The target is mouse mucosal pentraxin, with this sequence: QTDMKGKAFIFPQESSTAYVSLIPKVRKSLQNFTLCMKAFTDLTRPYSIFSYNTRTKDNEILLFVENIGEYMFYVGNLVAIFKAPTNLPDPVRICVNWESVSGIAEFWLNGKPLGRKGLNKGYTVGGDAMIIIGQEQDSFGGNFDAKQSFVGEIWDVSLWDHVVPLEKVSDSCNNGNLINWQALNYEDNGYVVIKPKLWP

We start from this 79-residue minibinder: GHEEAKAQILYDLIVLEDQFMEWKKKNDNEKIFKQFKEKYRKVQGMLVRLIDYPGVENEEELIADMRQGLVELEELLQQ

All the structures and binding changes here are a computer model's predictions, not measurements.

Our first variant, K24->R + K34->N, is predicted to bind more weakly than the start, our initial reference. In the binder's first helix, K24 forms a salt bridge with target D58 and hydrogen bonds with S139 and the D138 backbone. Arginine keeps the charge but merely rests against S139, while N34, in the second helix, settles against target D145. The lost bonds are a plausible cause, though we cannot separate the two substitutions.

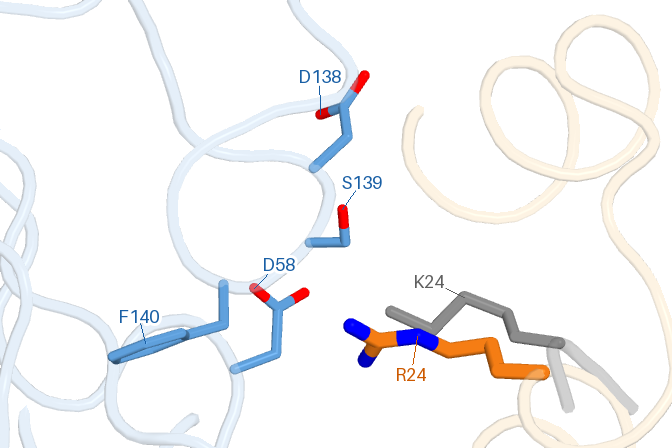
K24->R, with the old side chain in gray, the new in orange, and target D58, D138, S139 and F140 in blue. Each close-up shows one of several predicted models, with close polar atoms joined by dashes; a bond that most other predictions lack is treated as absent in the text.

With H2->N, predicted affinity is lower. Neither side chain at this binder loop position keeps a lasting hold on the target, and the small shifts elsewhere offer no clear explanation.

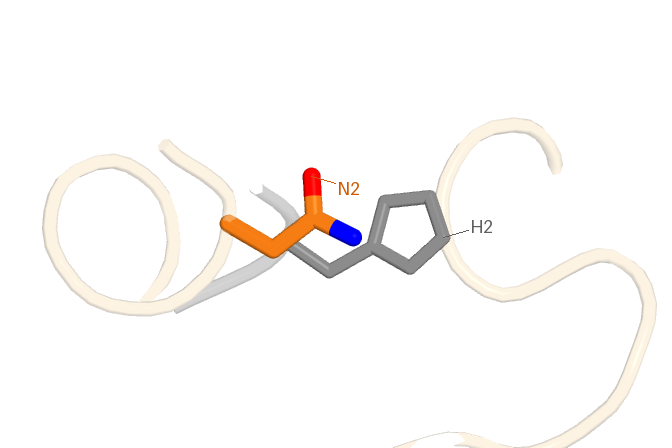
H2->N, with no target residue near enough to draw.

Next, M21->N + K37->L is far less likely to bind, by the model. In the reference, M21 on the first helix lies against target D58, and K37 on the second pairs with target D138. The model cannot place the variant reliably, so we have no new contacts to inspect.

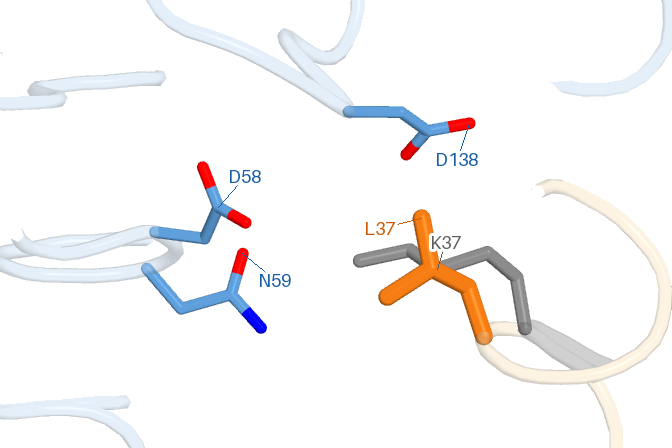
K37->L beside target D58, N59 and D138.

M21->Y + R41->M is predicted to diminish binding. The tyrosine exchanges contact with target D58 for a hydrogen bond to the T56 backbone. On the binder's second helix, R41 lies across target F64 and forms a salt bridge with E66, whereas methionine touches Y74 instead. Losing that charge pair may matter, but either substitution could be responsible.

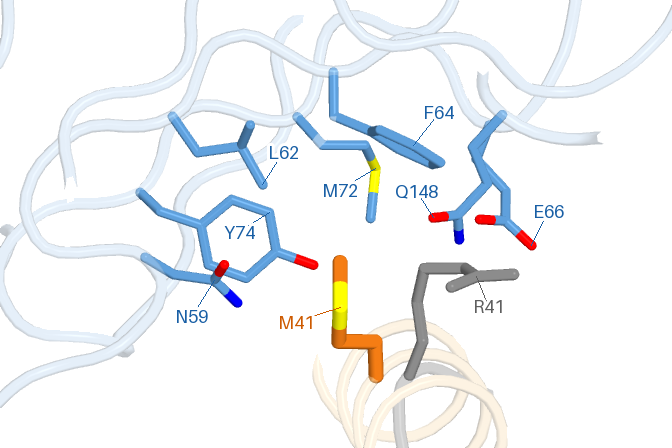
R41->M among target residues including F64, E66, M72 and Y74.

Q44->M is predicted to be damaging. This second-helix glutamine hydrogen bonds to the backbone of target N77 and leans on V79. Methionine has a similar reach but no amide to donate that bond, and it only grazes the area. The position seems to need a polar tip.

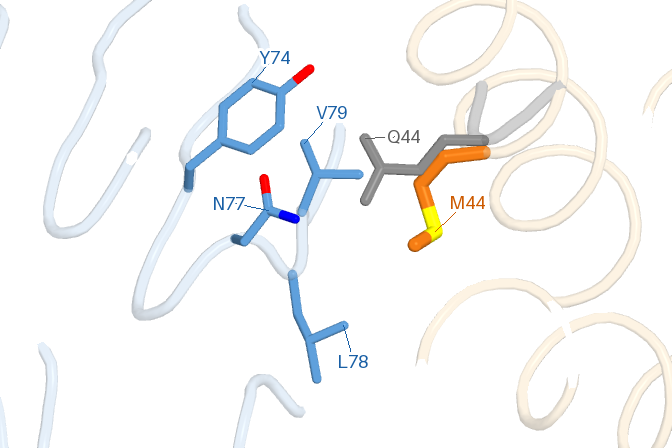
Q44->M near target Y74, N77, L78 and V79.

Now take K37->L alone, which is predicted to bind much more weakly. Leucine still touches target D138 but cannot form the salt bridge. Meanwhile, binder R41 abandons its pairing with target E66 for E136 and D138, as though this acidic loop were recruiting a replacement positive charge. This substitution could by itself account for the large drop we saw when it accompanied M21->N.

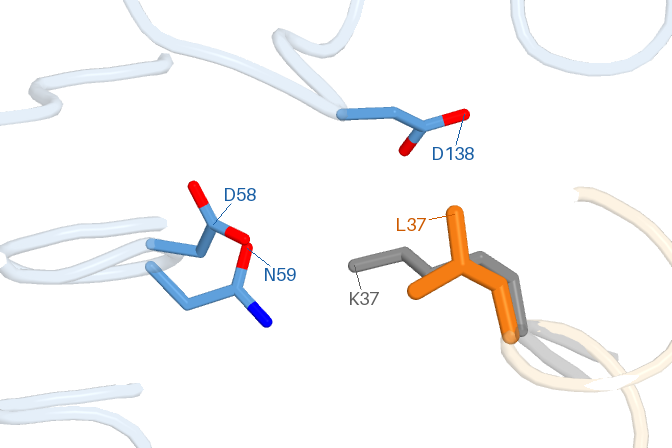
K37->L with target D58, N59 and D138.

K34->R is predicted to bind slightly more tightly. Where lysine just brushes target D145, arginine rests on it, adds a salt bridge to D138 and hydrogen bonds to the N143 backbone. Its longer reach and extra hydrogen bond donors probably suit these loop residues. This variant becomes the reference.

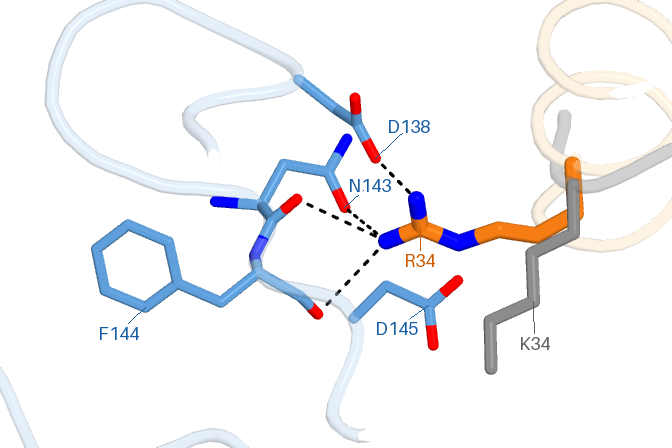
K34->R beside target D138, N143, F144 and D145.

On that background, F33->H + Y40->G + D52->W, all in the second helix, is predicted to diminish binding sharply. Histidine keeps the phenylalanine's contacts with target D138 and N143 and adds hydrogen bonds, but binder R34 loses its salt bridge. Glycine removes the tyrosine's hydrogen bond to target N77 and may loosen the helix. Tryptophan touches target K117 without the aspartate's charge pairing. Any of these could contribute.

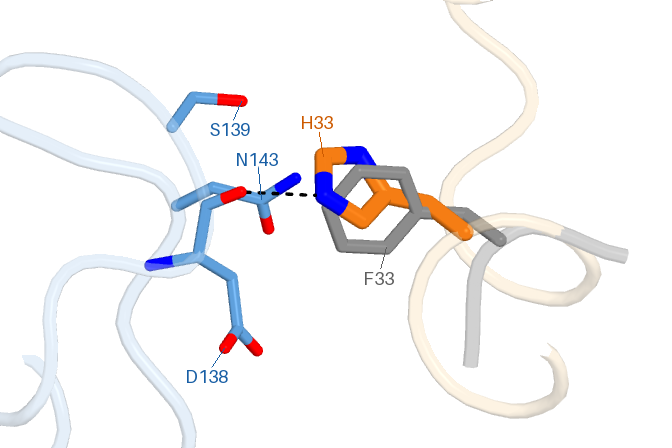
F33->H near target D138, S139 and N143.

For E17->R + M21->H, in the first helix, predicted affinity is lower. Arginine removes a negative charge close to target D58, which sounds helpful, but gives up most of the contact with N77. Histidine loses the methionine's hold on target T56 and D58, and binder K24 and R34 shed hydrogen bonds. Those losses apparently outweigh any relief from repulsion.

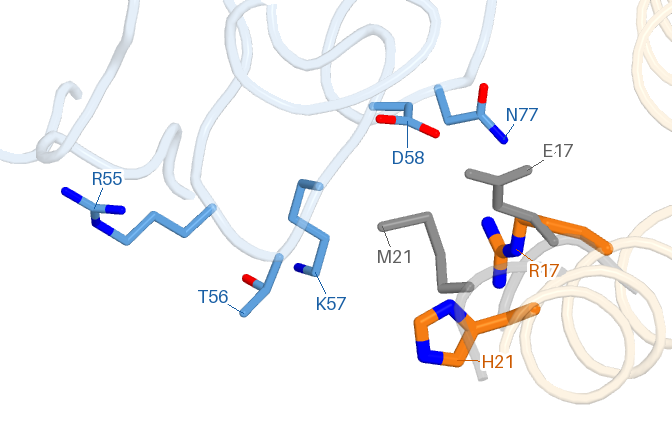
E17->R + M21->H with target R55, T56, K57, D58 and N77.

R34->K + V48->L is predicted to be severely damaging, and no dependable bound arrangement emerges. Restoring lysine only undoes a slight gain, leaving us with the starting sequence plus V48->L, so suspicion falls on the leucine. Valine here, on the second helix, sits against target strand residues V79 and I81. Leucine is also hydrophobic, but may be too long or branched in an awkward place.

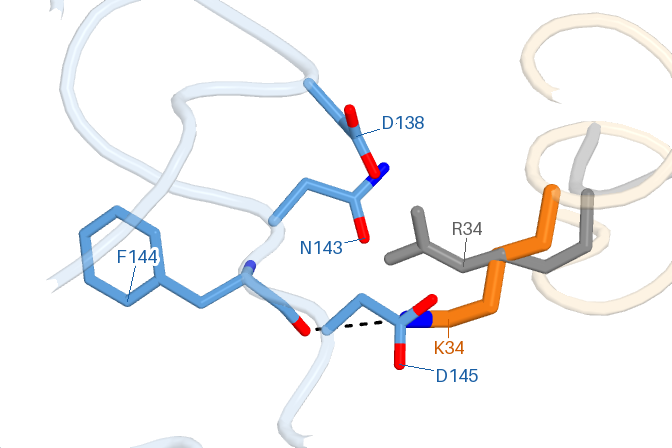
R34->K beside target D138, N143, F144 and D145.

D52->E is predicted to bind more weakly. Glutamate preserves the salt bridge to target K117 and even adds contacts with I81. Farther away, however, binder K37 loses its salt bridge to target D138, and binder R41 slips off target F64. Perhaps the longer side chain nudges the whole helix.

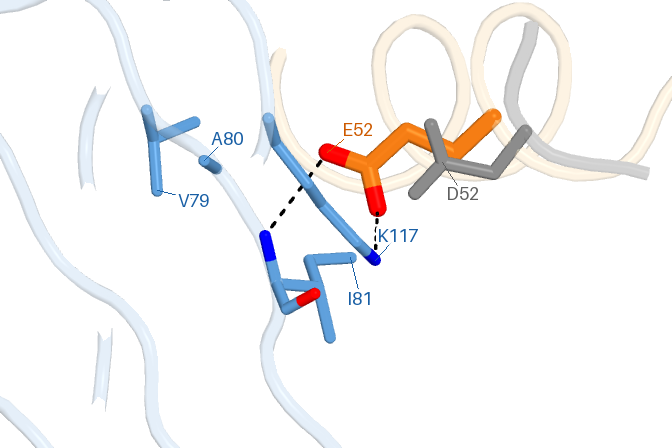
D52->E near target V79, A80, I81 and K117.

F33->I + R34->K is predicted to boost binding, and becomes the reference. Isoleucine only skims target D138 and N143, where phenylalanine made firmer contact. Lysine stays against target D145 but lacks the arginine's bonds. Binder M21 gains contact with target K57, while binder K37 loses its salt bridge to D138. These contacts do not readily explain the improvement.

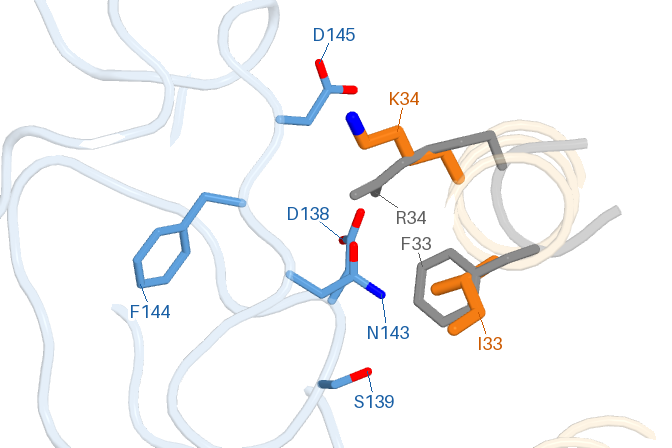
F33->I + R34->K with target D138, S139, N143, F144 and D145.

When we apply K34->R to this reference, predicted affinity is essentially unchanged, so lysine stays. Arginine retains contact with target D145 and adds a hydrogen bond to the F144 backbone, to no evident benefit. Since either residue serves at binder position 34, the preceding gain appears to come from F33->I.

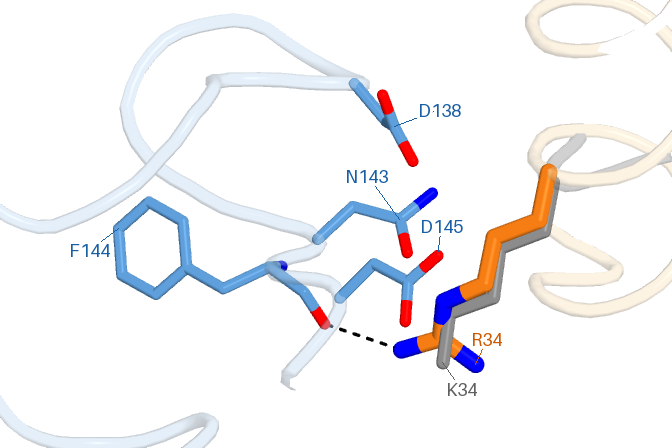
K34->R near target D138, N143, F144 and D145.

E17->G + F20->L + Y40->H is predicted to bind more tightly, and we carry all three forward. Binder positions 17 and 40 both surrender hydrogen bonds to target N77, while position 20, on the first helix, remains at the fringe of target D58. The gains lie elsewhere: binder D18 forms a salt bridge with target K57, and binder E30 and K37 meet target N143 and D58, respectively. Smaller side chains may let the helices seat better, but no single substitution can take the credit.

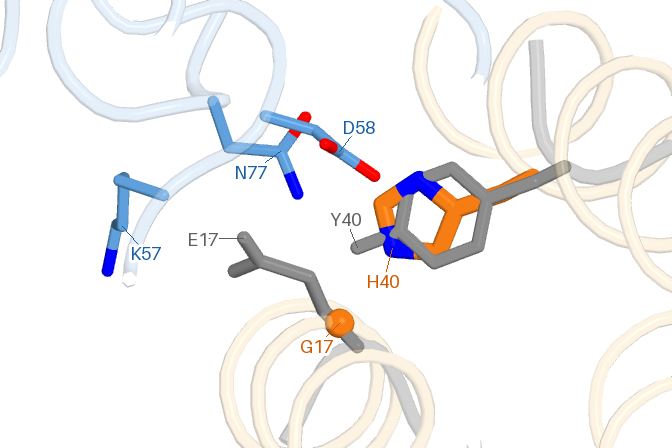
E17->G + Y40->H beside target K57, D58 and N77.

E30->K + K34->R is predicted to be tolerated, with no clear gain, and the reference stands. Either residue at position 30 of the second helix rests on target N143. Arginine replaces the lysine's hydrogen bond to N143 with one to the F144 backbone, and adds salt bridges to target D138 and D145. Like charges may offset this, as binder E38 approaches target D145 and binder R49 approaches target K83.

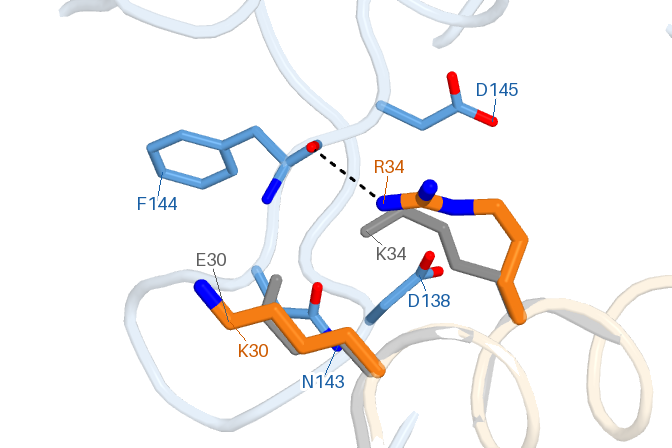
E30->K + K34->R with target D138, N143, F144 and D145.

Our best design therefore carries E17->G + F20->L + F33->I + Y40->H, and is predicted to bind far more tightly than the start, with a confidently modelled interface. Here is its sequence: GHEEAKAQILYDLIVLGDQLMEWKKKNDNEKIIKQFKEKHRKVQGMLVRLIDYPGVENEEELIADMRQGLVELEELLQQ

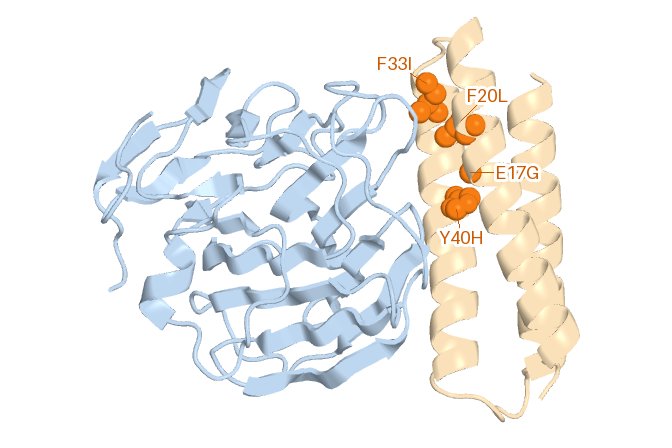
The whole final complex, with the target pale blue, the binder pale orange, and side chains that differ from the start as orange spheres.

So what does this target want from a binder? At its acidic loops, the predictions favor lysines: binder K24 facing target D58, and especially K37 among D58, E136 and D138. Nearby, binder M21 supplies packing and D18 pairs with target K57. Position 33 fares better as isoleucine than phenylalanine, and position 34 accepts lysine or arginine.

Along the target's strands, the favored design pairs binder R41 with E66, R49 with E70, and a short aspartate at 52 with K117. Binder Q44 offers an amide to the target backbone, and a compact valine at 48 fits against target V79 and I81. Smaller residues at binder positions 17, 20 and 40 are favored as a set.

The predictions argue against swapping K37 or Q44 for hydrophobic side chains, against lengthening V48 or D52, and, more tentatively, against disturbing M21, K24 or R41. Even a conservative substitution that adds local contacts can lower predicted affinity, so judge each by what happens across the whole interface.